The target is a YD repeat-containing protein from Geodermatophilus, or possibly one domain of it: MTRYRLTTADGSVLREWDAADARTAEDEAVRTVEEHRASDPQGAAGYLLTDEGGGDVARWGPVAP

The starting design is an 82-residue minibinder: SLSIEDLSLEETRRLMRMLAEAVGEDPDLGLRARQIDGYREEVEAAESEEEARAIARSLAASNRAFLREEFPEFFAILEPEQ

Predicted complex (target, then binder):
């Protein structure tokens, strides 16, 4: 089990949890991002999923400027 | 090998359609299929090669572990510098 952290673009920690591997953590993160986007009236927030070593696992954000 | 940097706008659209179709064939990937189809729609609407490539890279960035594991040939095109 490894600790993962999902943060919003402003640096706020949205969730932290333990997962067996990066694929499992990413699966959970996709769900969490979708739920958070549904609640965000601006719709422009980005997300970063990192492992406990600070390694970049995945990113979500608006594509257009 | 083939890289997203070498694809035209229409080739990028075709790549996204192929990926979305492949993901959509697996009923256990429903949430991923919807997310990836959303990216495909954005690529279809893109007005330039640069915009389409940025969208395709965003798809890869939000699905890195998944694509690396399940669709490595697509992942290699989208993020060729592993």
């Amino acid at each position: 089990m490894t600790r993962y952290r999902l943060t919003t673009a402003d640096g706020s920690v949205l969730r932290e949890w333990d997962a067996a591997d990066a694929r499992t953590a990413e699966d959970e993160a996709v769900r969490t991002v979708e739920e958070h986007r549904a609640s965000d009236p601006q719709g422009a927030a980005g997300y970063l999923l990192t492992d406990e070593g600070g390694g970049d696992v995945a990113r979500w954000g608006p594509v257009a400027p | 090998s083939l890289s997203i940097e070498d694809l035209s706008l229409e080739e990028t659209r075709r790549l996204m359609r192929m990926l979305a179709e492949a993901v959509g064939e697996d009923p256990d990937l429903g949430l991923r299929a919807r997310q990836i189809d959303g990216y495909r729609e954005e690529v279809e609407a893109a007005e330039s090669e640069e915009e389409a490539r940025a969208i395709a890279r965003s798809l890869a960035a939000s699905n890195r572990a998944f694509l690396r594991e399940e669709f490595p040939e697509f992942f290699a095109i989208l993020e060729p510098e592993q």

The site on the target comprises a helical face (A22, R23, E26, D27, V30, R31, E34), a strand (V57 to W60) and the following loop (G61 to P65). The binder's second helix sets L31 against target V30 and R31, while its R32 and R34 pair with acidic side chains. Its third helix makes backbone hydrogen bonds to target R59 and E26, and presents E69 and E70 to target R23. All structures and effects on binding described here are computed, not measured. Substitutions always refer to the binder, and each variant is built on and compared with the best design so far, the incumbent.

## Positions 64, 65 and 70

R64→N + A65→V + E70→D improves predicted binding and becomes the incumbent. On the third helix, N64 keeps the backbone hydrogen bond to target E26 and adds a bond to the backbone of target V57. V65 covers target A22, R23 and E26 as alanine did, with more nonpolar surface. D70 retains the salt bridge to target R23, against which binder E69 now also packs. The gain cannot be assigned to any one substitution.

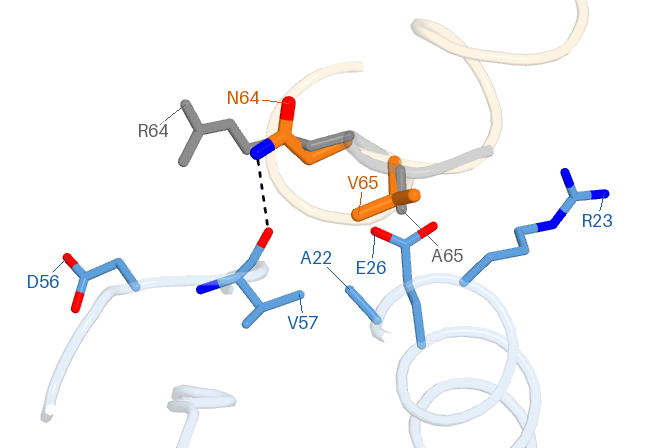
A65→V and R64→N beside target A22, R23, E26 and V57, with old side chains gray, new ones orange and target residues blue. Dashes in these pictures mark polar contacts in a single prediction; the text goes by what most predictions agree on, which may be fewer bonds.

## Positions 32 and 62

R32→A + S62→L ranks far lower, with no reliable model of the complex. Alanine cannot form the salt bridges from R32 to target E26 and D27. S62 lies against target W60 with its backbone bonded to target R59, so leucine may be too bulky for this close approach.

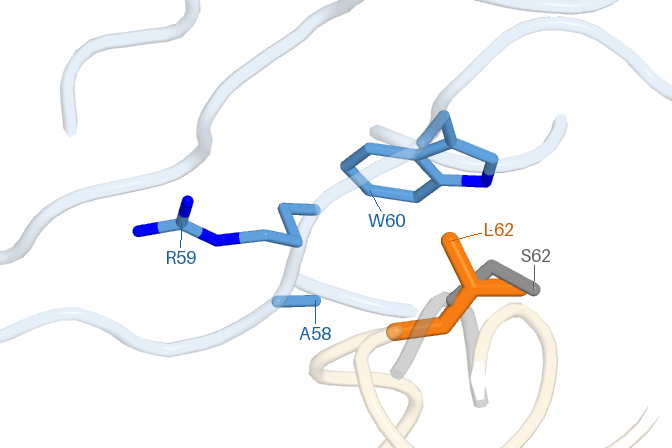
S62→L overlaid on the incumbent's pose, near target A58, R59 and W60.

## Positions 31, 39 and 62

With L31→M + Y39→W + S62→E, predicted binding is sharply reduced and the binder's placement is uncertain. Methionine alters the packing on target V30 and R31, and tryptophan enlarges a residue that only grazes target W60 and V63. Glutamate brings bulk and charge to the close contact with target W60, again suggesting limited room at position 62.

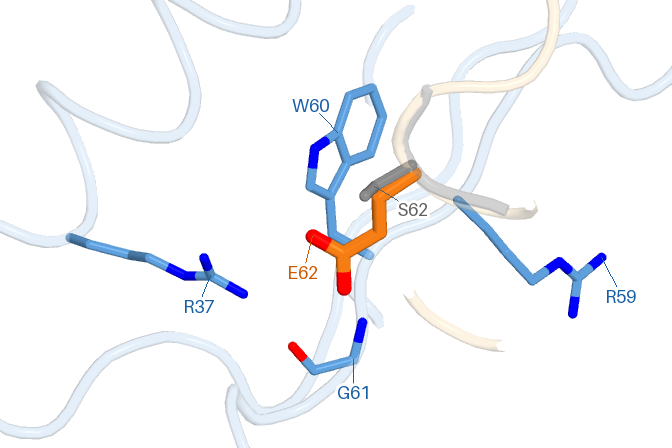
S62→E overlaid on the incumbent's pose, near target R59, W60 and G61.

## Positions 32, 34 and 42

R32→A + R34→W + E42→G is predicted to bind much worse and yields no dependable pose. The second helix gives up the arginines that pair with target E26, D27 and E34, a plausible cause. Glycine at position 42, on the fringe near target V63 and A64, may also loosen that helix.

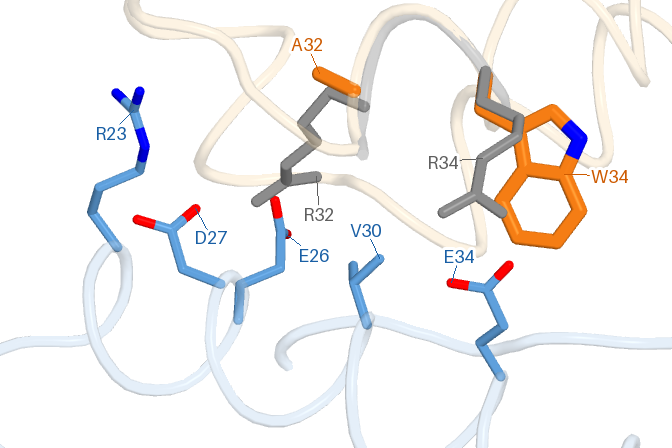
R34→W and R32→A overlaid on the incumbent's pose, facing target E26, D27 and E34.

## Positions 51 and 70

The modelled interaction gets weaker with E51→Q + D70→N. Position 51 has no persistent target contact in either form. N70 resembles aspartate in shape but is neutral, and the salt bridge to target R23 dwindles to a glancing contact; binder N64 also loses its bond to target V57. The lost charge is the likelier cause.

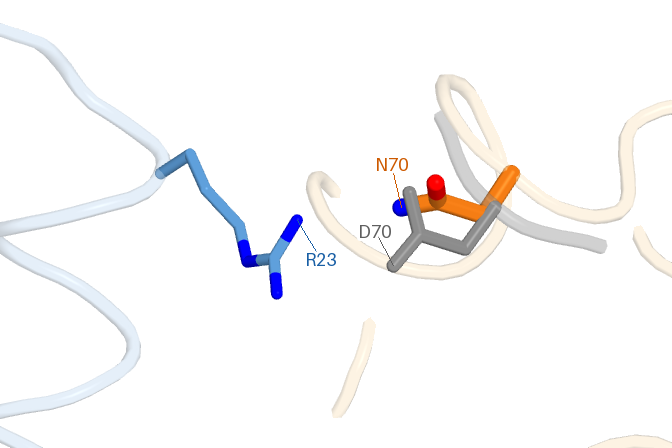
D70→N beside target R23.

## Positions 34, 42 and 65

R34→T + E42→I + V65→R ranks far below the incumbent, and the complex cannot be modelled with confidence. Threonine cannot replace the salt bridge to target E34, while isoleucine changes only a marginal contact. Arginine at position 65 would force a long, positive side chain into the space valine fills beside target A22 and R23, risking both crowding and repulsion.

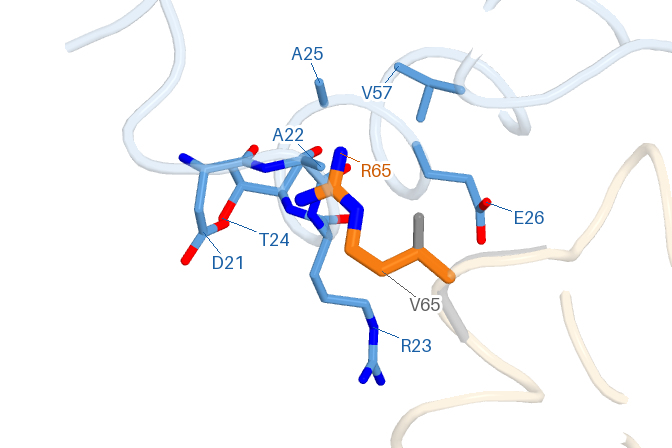
V65→R overlaid on the incumbent's pose, near target A22, R23 and E26.

## Positions 55 and 65

Predicted binding is greatly reduced by I55→V + V65→L. Position 55 remains without a stable target contact, and L65 touches target A22, R23 and E26 just as valine does. However, binder N64 loses its bond to target V57. Leucine may displace the third helix, though the contacts hardly explain so large a drop.

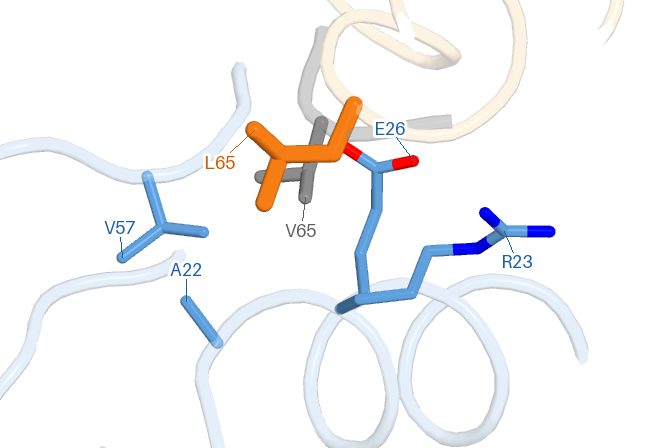
V65→L among target A22, R23, E26 and V57.

## Positions 35, 61 and 66

Q35→K + A61→E + F66→M makes the modelled interaction much weaker, leaving no trustworthy pose. Lysine adds charge where Q35 brushes target V30 and W60. A61 and F66 bond to target R59 and E26 through their backbones, which the new residues could in principle also do, so the contacts leave the cause open.

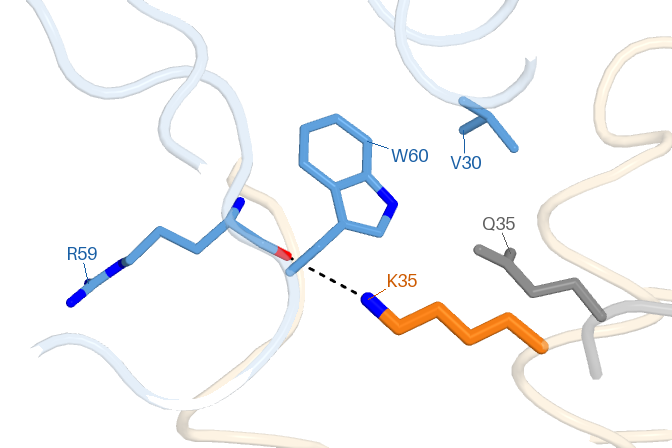
Q35→K near target V30, R59 and W60.

## Positions 51, 63 and 69

E51→D + N63→S + E69→Q is predicted to bind far worse, with its docking unresolved. In the incumbent, E51 has no lasting target contact and N63 only skims target E26. E69, by contrast, packs on target R23 and forms a salt bridge with it, making the neutral glutamine the main suspect.

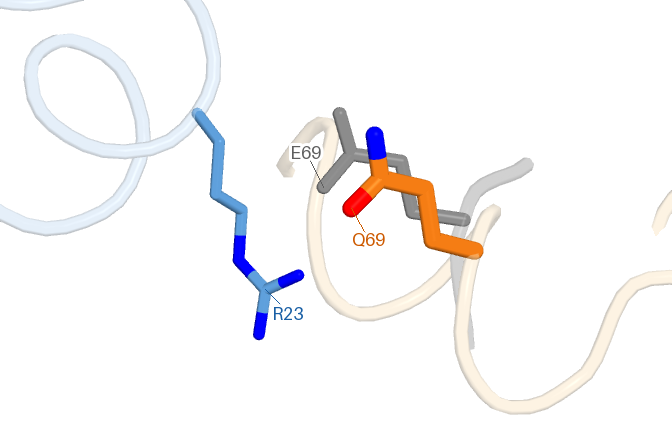
E69→Q overlaid on the incumbent's pose, beside target R23.

## Positions 32, 34 and 42 revisited

For R32→L + R34→K + E42→R, the ranking is much lower and no credible pose emerges. Leucine offers packing but cannot pair with target E26 and D27. Lysine preserves the charge facing target E34, though with less reach than arginine, and R42 reverses a peripheral charge. The result is consistent with a need for R32 without isolating it.

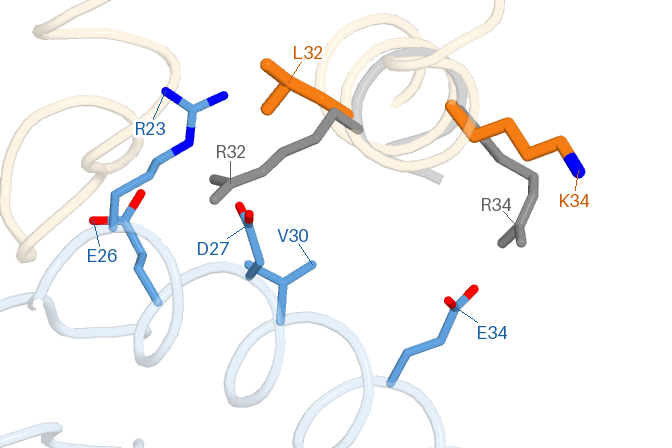
R32→L and R34→K overlaid on the incumbent's pose, facing target E26, D27 and E34.

## Positions 42, 55 and 69

E42→Q + I55→T + E69→R reduces predicted binding severely, and the binder finds no well-defined position. Binder E42 and I55 make little or no target contact. Arginine at position 69 replaces a salt-bridge partner of target R23 with a like charge, which probably repels it.

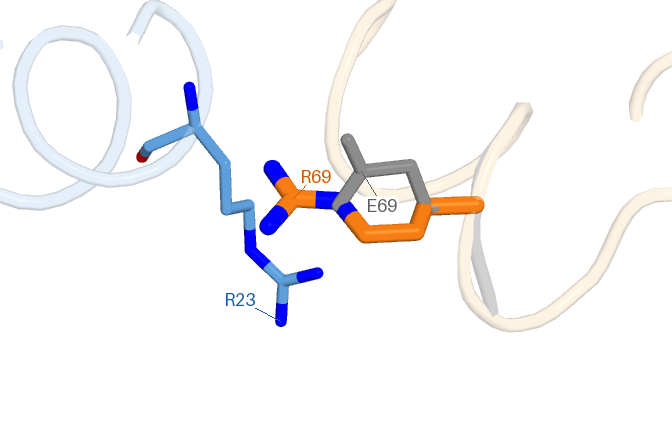
E69→R overlaid on the incumbent's pose, beside target R23.

## Positions 42 and 62

E42→L + S62→A ranks higher and is carried forward as the incumbent. Where glutamate scarcely met the target loop, L42 packs on its nonpolar A64 and P65, and binder Y39 gains contact with target A64. A62 preserves the backbone bond to target R59 and the packing on target W60, so the serine hydroxyl appears dispensable. Either substitution may account for the gain.

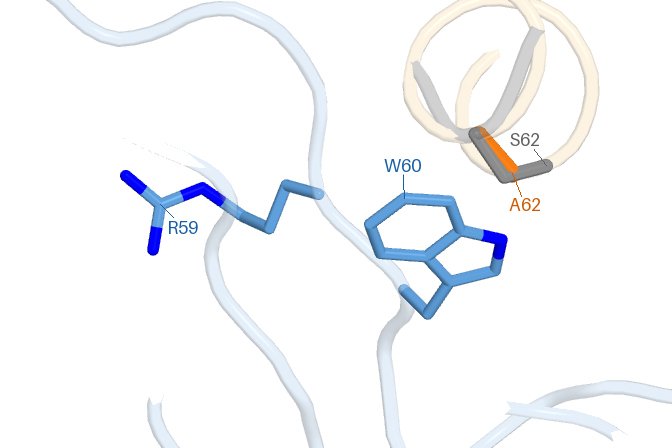
S62→A beside target R59 and W60.

## Positions 39, 62 and 70

Y39→V + A62→L + D70→I is predicted to bind much worse, with no convincing arrangement of the chains. Valine shortens the side chain lying on target A64 and P65, leucine again adds bulk beside target W60, and isoleucine removes a charge partner of target R23. Any of these could be responsible.

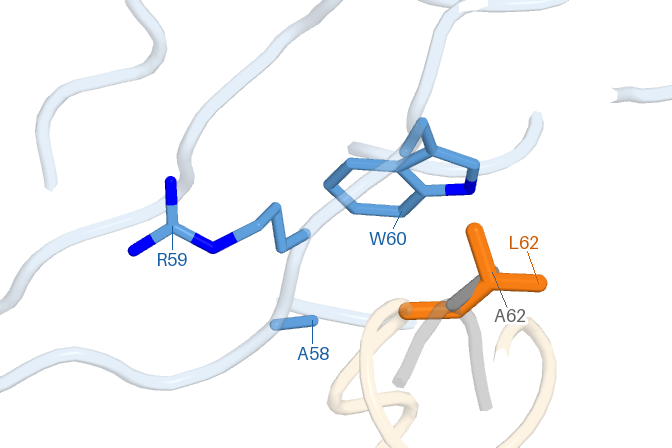
A62→L overlaid on the incumbent's pose, near target A58, R59 and W60.

## Positions 34 and 66

R34→I + F66→Y weakens the modelled interaction. Y66 keeps the backbone bond to target E26 and gains packing on target R23, but I34 loses the salt bridge to target E34 and finds no replacement. Binder L31, R32 and L42 also lose packing on target V30, E26 and A64, respectively, suggesting that R34 helps seat the second helix.

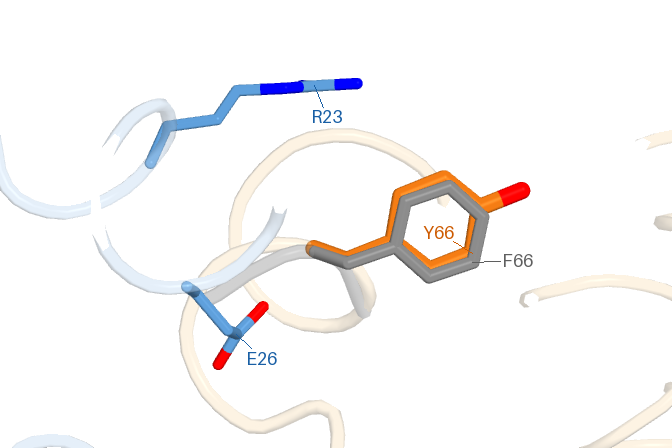
F66→Y beside target R23 and E26.

## Positions 32, 61 and 70

With R32→E + A61→Y + D70→Q, the design ranks far lower and its pose is unreliable. E32 would face the like charges of target E26 and D27, and Q70 cannot form a salt bridge with target R23. These changes could suffice, so the effect of tyrosine beside target R59 is unknown.

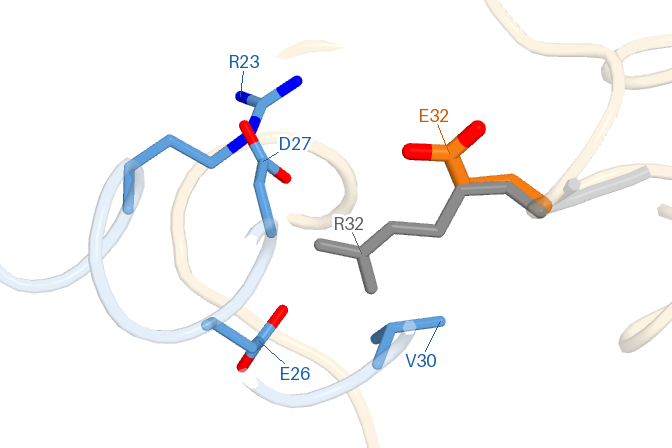
R32→E overlaid on the incumbent's pose, near target R23, E26 and D27.

## Positions 5, 58 and 61

Predicted binding is improved by E5→L + S58→W + A61→Q, which becomes the incumbent. Serine at position 58 only grazed the target, whereas the broad ring of W58 lies across target R59, W60, G61 and P62. Q61 retains the backbone bond to target R59 and adds packing on it. Loop position 5 still makes no regular target contact. The new packing plausibly outweighs the contacts lost by binder Y39 with target A64, and by binder L42 with target A64 and P65.

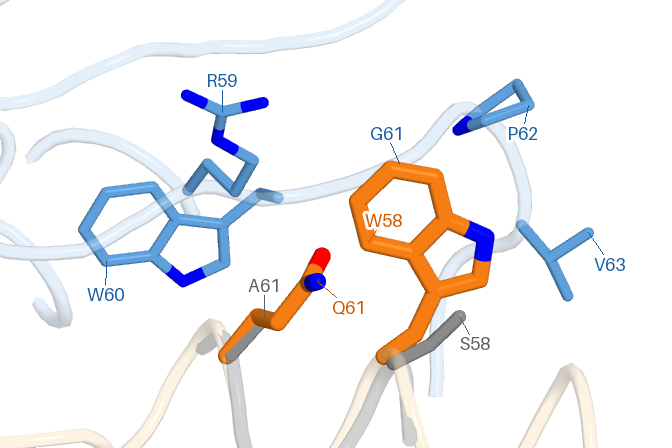
S58→W and A61→Q against target R59, W60, G61 and P62.

## What the target favors

The best design overall carries E5→L + E42→L + S58→W + A61→Q + S62→A + R64→N + A65→V + E70→D. It ranks far above the starting design, and its interface is predicted with confidence.

Final sequence: SLSILDLSLEETRRLMRMLAEAVGEDPDLGLRARQIDGYRELVEAAESEEEARAIARWLAQANNVFLREDFPEFFAILEPEQ

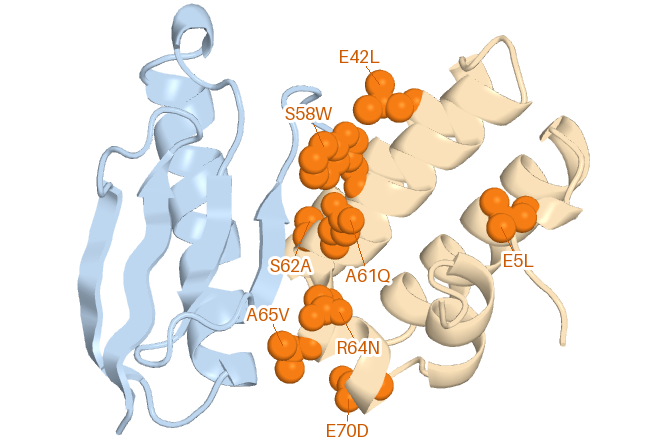
The final complex, with the target pale blue, the binder pale orange and side chains that differ from the start shown as orange spheres.

Because substitutions were made in groups, preferences at single positions are inferences. On the target helix, the predictions favor complementary charge: binder R32 opposite target E26 and D27, binder R34 opposite target E34, and acidic residues at binder positions 69 and 70 around target R23. Binder L31 and a compact V65 supply packing, while the backbone of binder positions 64 to 66 bonds to target E26 and binder N64 also reaches target V57.

Along the target strand and loop, they favor a large aromatic residue at binder position 58, glutamine at 61 and a small residue at 62, preserving the backbone bonds to target R59. Binder Y39 adds packing on target P65. The changes to avoid, on these predictions, are neutralizing or reversing the paired charges, and placing anything as large as leucine at binder position 62 or 65.